The target is the copper chaperone PCu(A)C from Thalassotalea euphylliae.

Target sequence: MKLFVQLITAVTLFTASFHSVAKSAEIVVEDAYVREVIPGNSVTSAYMTITNQGGQAIKLVAAKSDDIPLIEIHEHTMHDGMMKMGQVAFVEIDANAQVKLQPMGLHLMMFDLEQPLAAGQQIAVTLVFDNNTSLDVNLPVRSIKTMKKQAKHHHH

Starting minibinder sequence: SDDYPKLPEEIIKKMLKNLKKMIKKLEKLIKKYKNGENVTLKQVRRQNNNTQGVAFFLTFQTDSEEFKKFKKEIKKLYKEVKKLK

Backbone model:
């Protein structure tokens, strides 16, 4: 009886060890949202903070949604007194670091919208990384009016 | 927070000049594609998406009559691009 019980315990510990080795990276997404789209507009953007809690750098290479026909990773940069905008192939996130996708920087552009996106809706997006991981994120749609109130009324 | 802080008016004017150039380039690419010239549908769609992205950002920066005219033109060109095969 003692030898049989010891054998079962060893097998259980061995399987637990394999499970632990299979988790080498963790990705956390916070403050995610999609900007409201009124009728007649077919384009919007999405923002988030992505934290890589893993020990190796990763790259966000794509984003996909059943609700959004085309999503691209874009960047706004200031160059020679002009705002430059364009698609980038990926966002690199160093080990134990975070990246903000934000209006004046890196962001997701969402194109070819066939329906309006109203404040309070939830948009499911799958983030695809270069390490064969993906992460499903639900993005609330936010109104422009709510954000302006928090940003001190006006900037000019 | 303010997701789209207002840019200096000088920068907004430069962006509007650039948007005008992007619209003209899109019109030219559409014509070349329809005429069977050396332009791919991928190139036309890329310029269309870039033009829409700049216009989307400028929606939070200006309500000028010039920009309103550009939005109408971009909407027309968007519909034209979606019909291309």
């Amino acid at each position: 009886m003692k030898l049989f019980v010891q054998l079962i315990t060893a097998v259980t510990l061995f399987t637990a060890s394999f499970h632990s080795v299979a988790k080498s990276a963790e990705i956390v997404v916070e403050d995610a949202y999609v900007r409201e789209v009124i009728p007649g507009n077919s384009v919007t953007s999405a923002y988030m903070t992505i934290t890589n809690q893993g020990g190796q750098a990763i790259k966000l290479v794509a984003a996909k949604s059943d609700d959004i026909p085309l999503i691209e990773i874009h960047e706004h940069t200031m160059h020679d007194g002009m705002m430059k905008m364009g698609q980038v192939a990926f966002v690199e996130i160093d080990a134990n670091a975070q990246v903000k996708l934000q209006p004046m920087g890196l962001h997701l552009m969402m194109f070819d919208l066939e329906q309006p996106l109203a404040a309070g809706q939830q948009i499911a997006v799958t983030l695809v990384f270069d390490n064969n991981t993906s992460l499903d994120v639900n993005l609330p749609v936010r109104s422009i009016k709510t954000m302006k109130k928090q940003a001190k009324h006006h900037h000019h | 927070s303010d997701d789209y802080p207002k840019l200096p008016e000088e920068i907004i004017k430069k962006m509007l000049k650039n948007l005008k150039k992007m619209i003209k380039k899109l019109e030219k690419l559409i014509k070349k594609y329809k005429n069977g010239e050396n332009v791919t549908l991928k190139q036309v769609r890329r310029q269309n998406n870039n033009t829409q992205g700049v216009a989307f950002f400028l929606t939070f920066q200006t309500d000028s009559e010039e920009f309103k005219k550009f939005k109408k033109e971009i909407k027309k060109l968007y519909k034209e691009v979606k019909k291309l095969k």

All structures and changes in binding described here are computed predictions, not experimental observations.

Problem: What does Y4F, in the binder's N-terminal loop, do to the starting design?

Solution: Predicted binding is about the same, and the starting design stays. Y4 lies against the target's R35, Y47 and P103 and hydrogen-bonds to S45 and Y47. F4 loses those bonds and the Y47 contact but still meets R35 and P103, so the hydroxyl seems dispensable here.

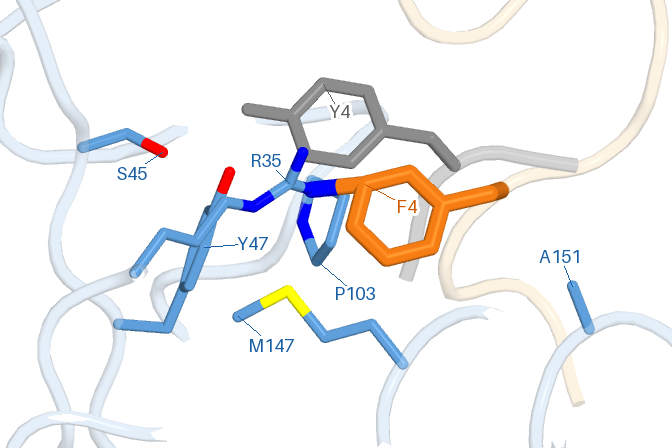
Y4F near the target's R35, S45, Y47 and P103, with the old side chain gray, the new one orange and target residues blue. Here and below, any dashes link polar atoms that lie close in one sampled model; a bond that most other predictions lack is treated as absent in the text.

Problem: How does D2I, in the same loop, compare?

Solution: The model finds no real difference, so it is not kept. D2 only grazes the target's M147, and I2 only grazes Y33 and R142. The binder's F56 gains contact with the target's M109, without evident benefit.

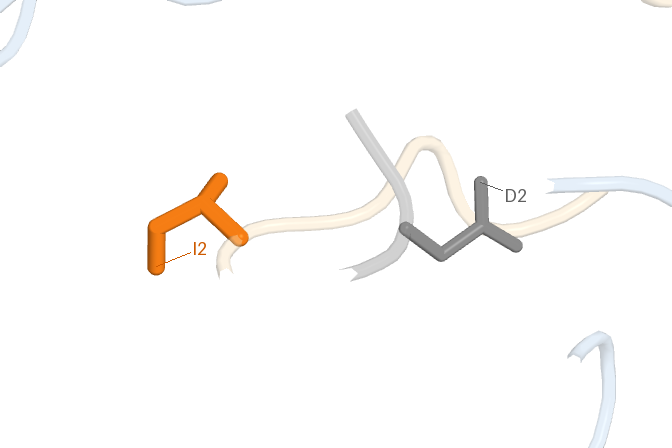
D2I, with the old binder laid onto the new pose and no target residue close enough to draw.

Problem: What follows from F56V in the binder's helix 2?

Solution: Predicted binding is weaker, and the substitution is dropped. F56 covers the target's strand residues V43, T44 and S45, whereas V56 meets only M109. The binder shifts, trading contacts elsewhere. A short, branched side chain probably cannot replace a broad ring across this strand.

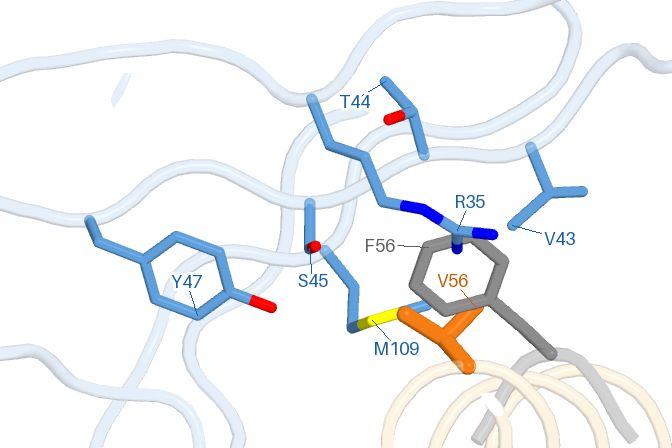
F56V beside the target's V43, T44, S45 and M109.

Problem: How does F57M/F60W, both in helix 2, fare?

Solution: This design is less likely to bind, by the model, and is set aside. M57 keeps the phenylalanine's partners, the target's H76, M85 and M104, and W60 likewise keeps R35 and I144. The binder's P5 loses the target's M104, but the contacts do not show which substitution is responsible.

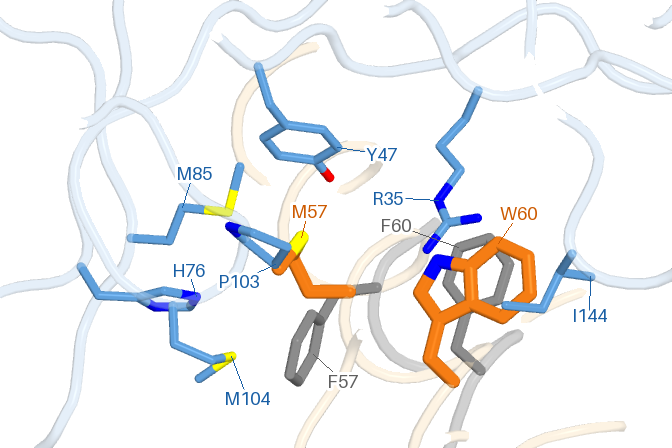
F57M/F60W with the target's R35, H76, M85, M104 and I144.

Problem: What is the effect of V54W in helix 2?

Solution: Predicted binding is stronger, making this the best design so far. Both side chains rest on the target's M85, and the binder's I11 loses the target's M78, so no new partner explains the gain. The broad indole may cover the flexible, sulfur-containing methionine better than valine does.

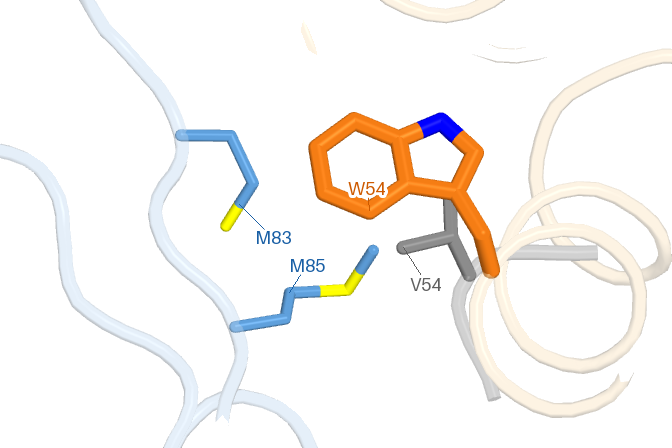
V54W beside the target's M83 and M85.

Problem: With W54 in place, what does Y4F/Y78R, in the N-terminal loop and helix 3, do?

Solution: The model predicts weaker binding, and neither is kept. Y4 here hydrogen-bonds to the target's Y47 and touches Y47, H76, P103 and M104, while F4 meets just R35 and P103. R78 keeps the tyrosine's contact with the target's S42 and adds hydrogen bonds to S42 and the G40 backbone. Y4F was neutral earlier, which casts suspicion on R78, but Y4's contacts have since changed, so either could contribute.

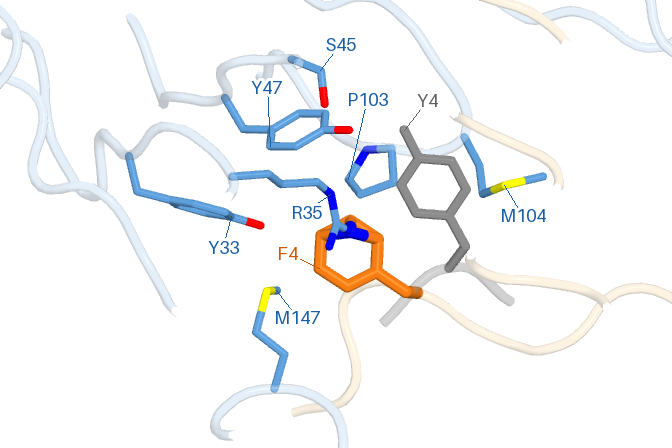
Y4F near the target's R35, Y47, P103 and M104.

Problem: What happens with G53W in helix 2?

Solution: Predicted binding is far weaker, so glycine stays. G53 lies just within reach of the target's M109 and F111, and W53 presses on both, as well as H74, M85 and G86. More contact need not mean a better fit: the helix probably sits too close to the target here to accommodate an indole comfortably.

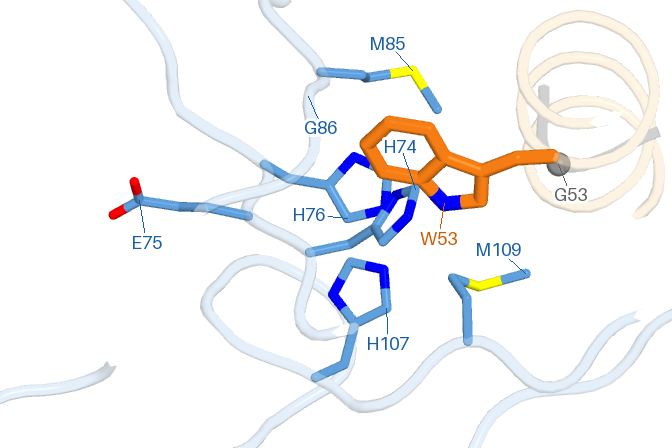
G53W among the target's H74, M85, G86 and M109.

Problem: How does R46S/F60A, in helix 2, compare with the best design so far?

Solution: By the model it is less likely to bind, and it is discarded. R46 forms a salt bridge with the target's E72, whereas S46 has no lasting partner. F60 lies against the target's R35, which A60 hardly reaches. The binder shifts, and its F57 leaves the target's M83. Losing either the charge pair or the ring could account for the decline.

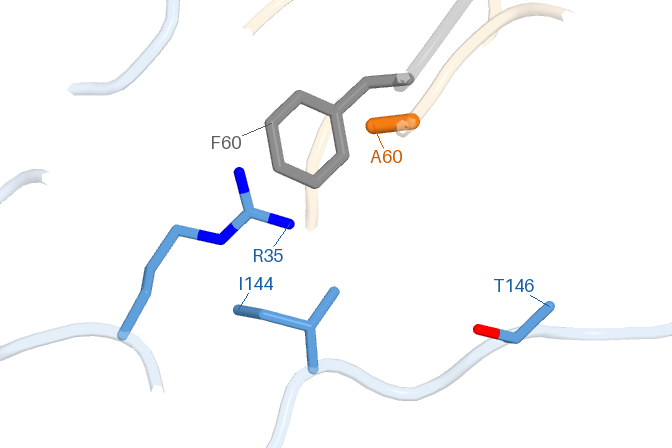
F60A near the target's R35, I144 and T146.

Problem: What comes of F57I/D63Y, in helix 2 and the following loop?

Solution: Binding is predicted to weaken, so the pair is dropped. F57 touches the target's H76, M83, M85 and M104; I57 retains only H76 and M85, and the binder moves. Neither D63 nor Y63 holds a steady contact. The lost ring is the likelier cause, though it is not tested alone.

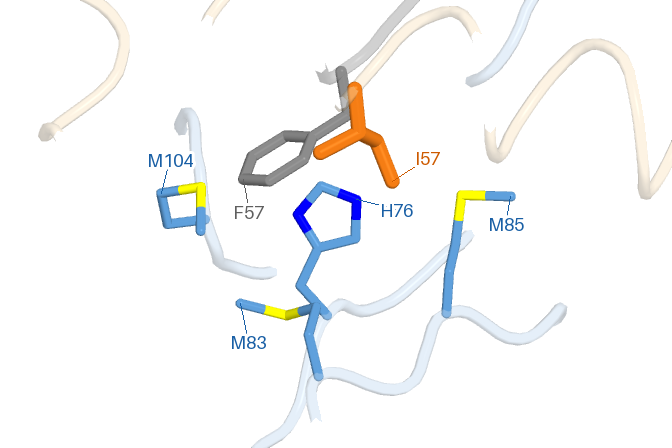
F57I with the target's H76, M83, M85 and M104.

Problem: What does S1Q/D2T do at the binder's N-terminus?

Solution: Predicted binding is essentially unchanged, and the best design so far stands. Position 1 has no stable partner either way. D2 here hydrogen-bonds to the target's Y33, bonds through the backbone with R35 and forms a salt bridge with R142, while T2 merely brushes M147 and K148. These polar contacts appear to add little, perhaps because the chain end is mobile.

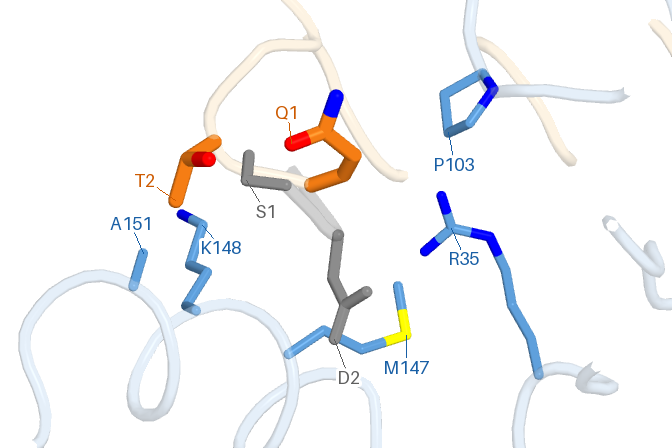
S1Q/D2T near the target's R35, M147 and K148, with the old binder laid onto the new pose.

Problem: How does W54I/K75E, in helices 2 and 3, turn out?

Solution: The model rates it less likely to bind, and both are left behind. I54 still touches the target's M85, as W54 does. K75 skims the target's G40 and N41, and E75 makes no steady contact. The result fits M85 preferring a broad ring to a branched side chain, although the charge reversal may contribute.

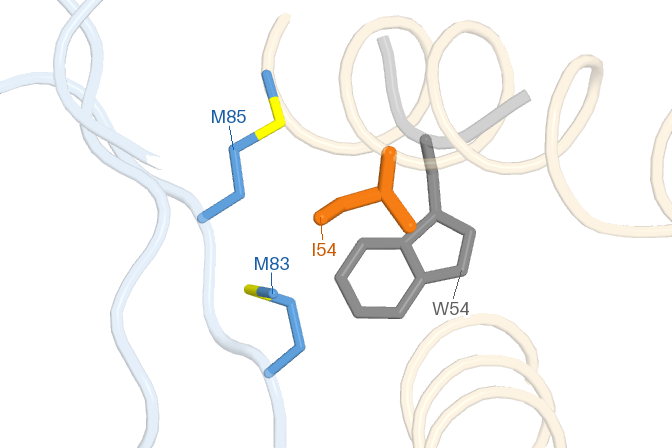
W54I beside the target's M83 and M85.

Problem: What does F56V do in the design carrying W54?

Solution: Predicted binding is much weaker, and F56 stays. Valine keeps the target's V43 but gives up T44 and S45. The binder's Y78 gains a hydrogen bond to the target's S42, which does not compensate. Covering this strand appears to matter in both backgrounds.

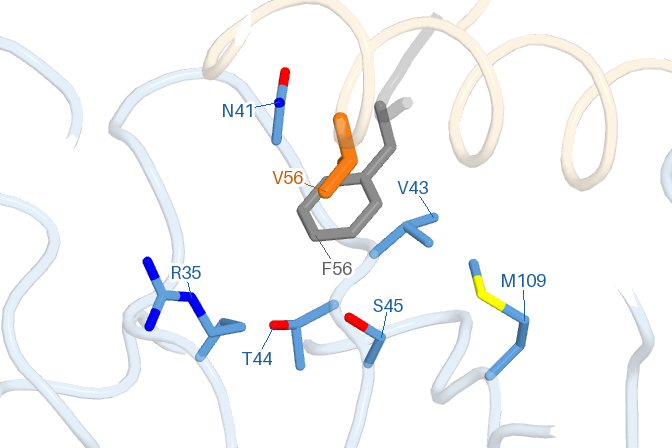
F56V near the target's V43, T44 and S45.

Problem: What is the result of R46M/F57V in helix 2?

Solution: This design is far less likely to bind, by the model, and is not kept. Uncharged M46 loses the salt bridge to the target's E72. V57 reaches only H76, leaving the target's M83, M85 and M104. The binder shifts, and its L7 also leaves M83. Both an ionic and a hydrophobic anchor seem to be lost, in unknown shares.

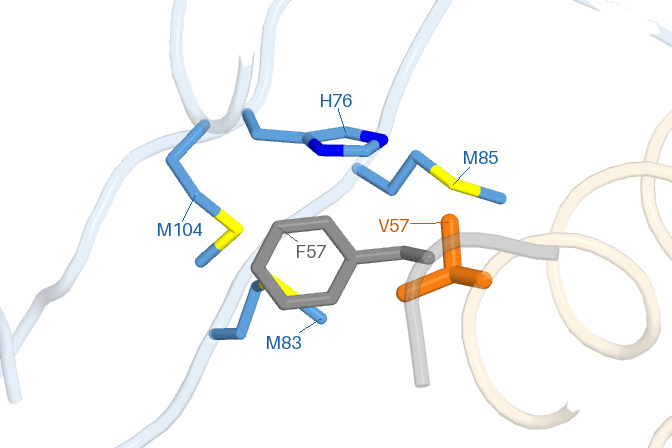
F57V with the target's H76, M83, M85 and M104.

Problem: How does Y4R/Q52R, in the N-terminal loop and helix 2, fare?

Solution: The model predicts much weaker binding, so neither is adopted. Of Y4's target partners, R4 keeps only P103, losing H76, M104 and the hydrogen-bonded Y47. R52 retains the glutamine's contact with the target's V43 and adds F111 and a salt bridge to D112. The binder shifts. A positive charge may suit the site near the target's R35 poorly, but R52 cannot be cleared of a part.

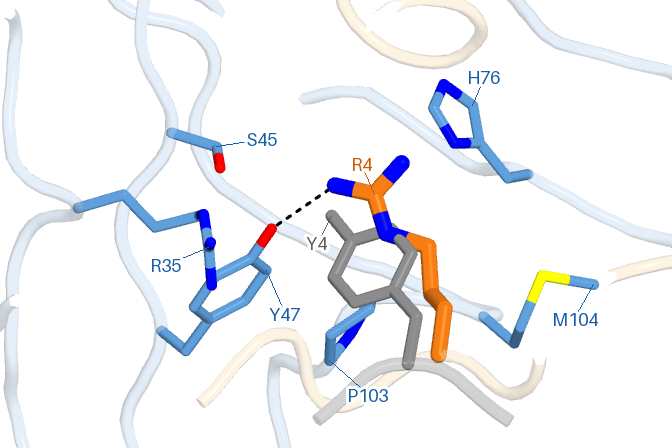
Y4R near the target's R35, Y47, H76, P103 and M104.

Problem: What about D3W/N49Y, in the N-terminal loop and helix 2?

Solution: It is more likely to bind, by the model, and becomes the best design so far. D3 scarcely touches the target's R35 and P103, while W3 rests on M147. N49 meets only the target's F111; Y49 also reaches L70 and D112 and hydrogen-bonds to D112, as the binder's Y78 now does too. Tyrosine plausibly suits a hydrophobic patch with an acidic edge, though either substitution could supply the gain.

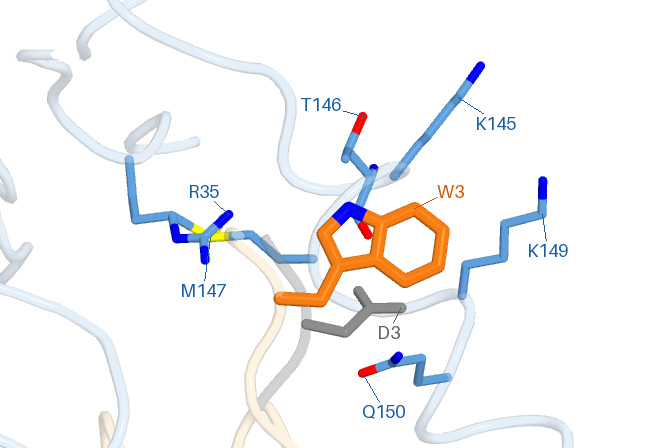
D3W near the target's R35, T146 and M147.

Problem: From this design, what does W3D/F56Y do, in the same loop and helix?

Solution: Predicted binding is stronger, and this is now the best design so far. Restoring D3 trades the target's M147 for glancing contacts with R35, P103 and T146. Y56 keeps the target's V43, T44 and S45, adds M109, and hydrogen-bonds to both the backbone and side chain of S45. The binder's L7 loses the target's M104. A ring with a well-placed hydroxyl is the likelier source of the gain, and W3 is evidently not required.

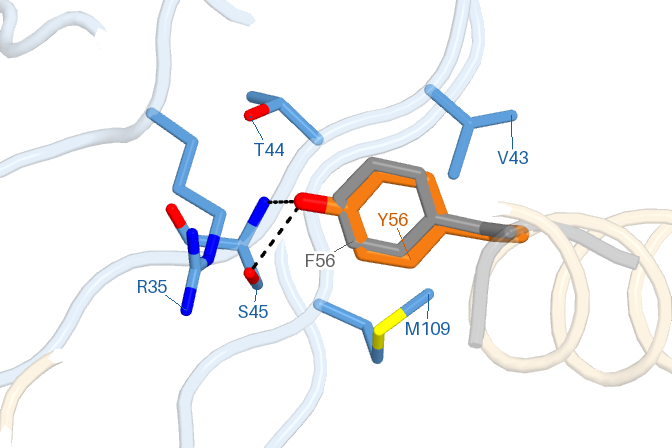
F56Y with the target's V43, T44, S45 and M109.

Problem: What follows from Y56M/F60K in helix 2?

Solution: Binding is predicted to be far weaker, and the pair is rejected. M56 still touches the target's V43, T44 and M109 but loses S45 and its hydrogen bonds. K60 lies against the target's R35, as F60 does, but brings a like charge close to it. Lost bonding and repulsion may both contribute.

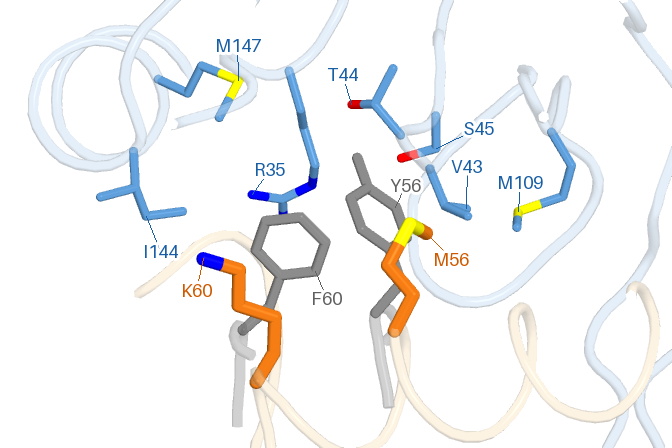
Y56M/F60K near the target's R35, V43, T44, S45 and M109.

Problem: How does Y49N/Y56L, also in helix 2, compare?

Solution: By the model it is much less likely to bind, so both tyrosines stay. N49 keeps the target's F111 and a hydrogen bond to D112 but loses L70. L56 touches only the target's T44. The binder shifts, its Y4 leaving the target's H76 and M104, and its Y78 losing the bond to D112. This fits a need for a ring at 56, though the reversion at 49 may share the cost.

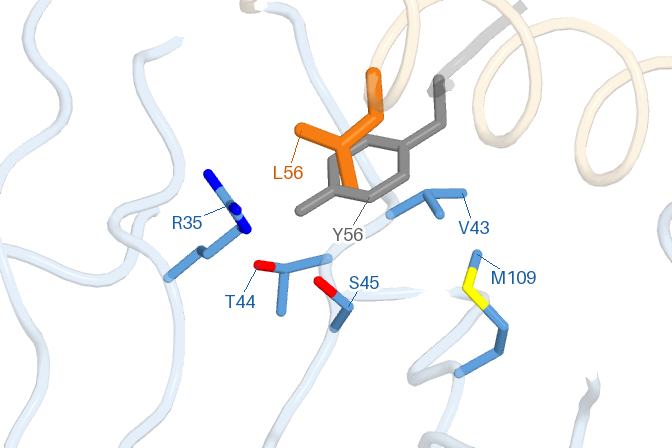
Y56L near the target's V43, T44, S45 and M109.

The best design overall carries N49Y/V54W/F56Y. Its predicted binding is far stronger than the starting design's, and its interface is modelled with confidence.

Final sequence: SDDYPKLPEEIIKKMLKNLKKMIKKLEKLIKKYKNGENVTLKQVRRQNYNTQGWAYFLTFQTDSEEFKKFKKEIKKLYKEVKKLK

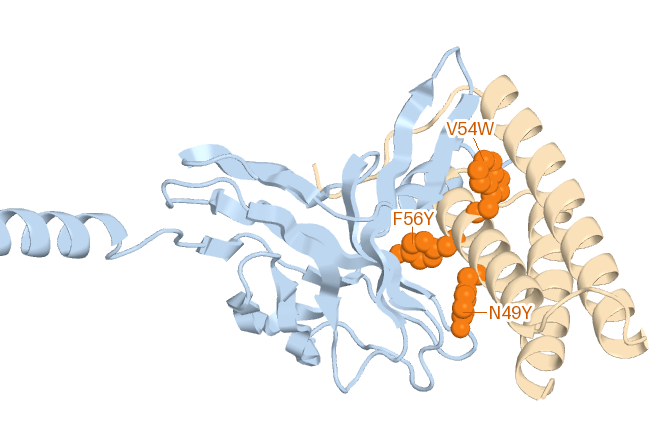
The final complex, with the target pale blue, the binder pale orange and the side chains that differ from the start as orange spheres.

For this target, the predictions favor an aromatic face on the binder's helix 2: Y56 across the target's V43 to S45, bonding to S45; W54 on M85; F57 among H76, M83, M85 and M104; Y49 on L70 and F111, bonding to D112; and F60 against R35. They also favor keeping the binder's R46 paired with the target's E72, and a ring at binder position 4 near the target's P103. The evidence is most direct for tryptophan at 54, a ring at 56 and little bulk at 53, since the other preferences come from paired substitutions. The binder's first three residues appear tolerant. The predictions argue against a bulky residue at 53, aliphatic replacements for the rings at 54, 56 and 57, and probably positive charges near the target's R35.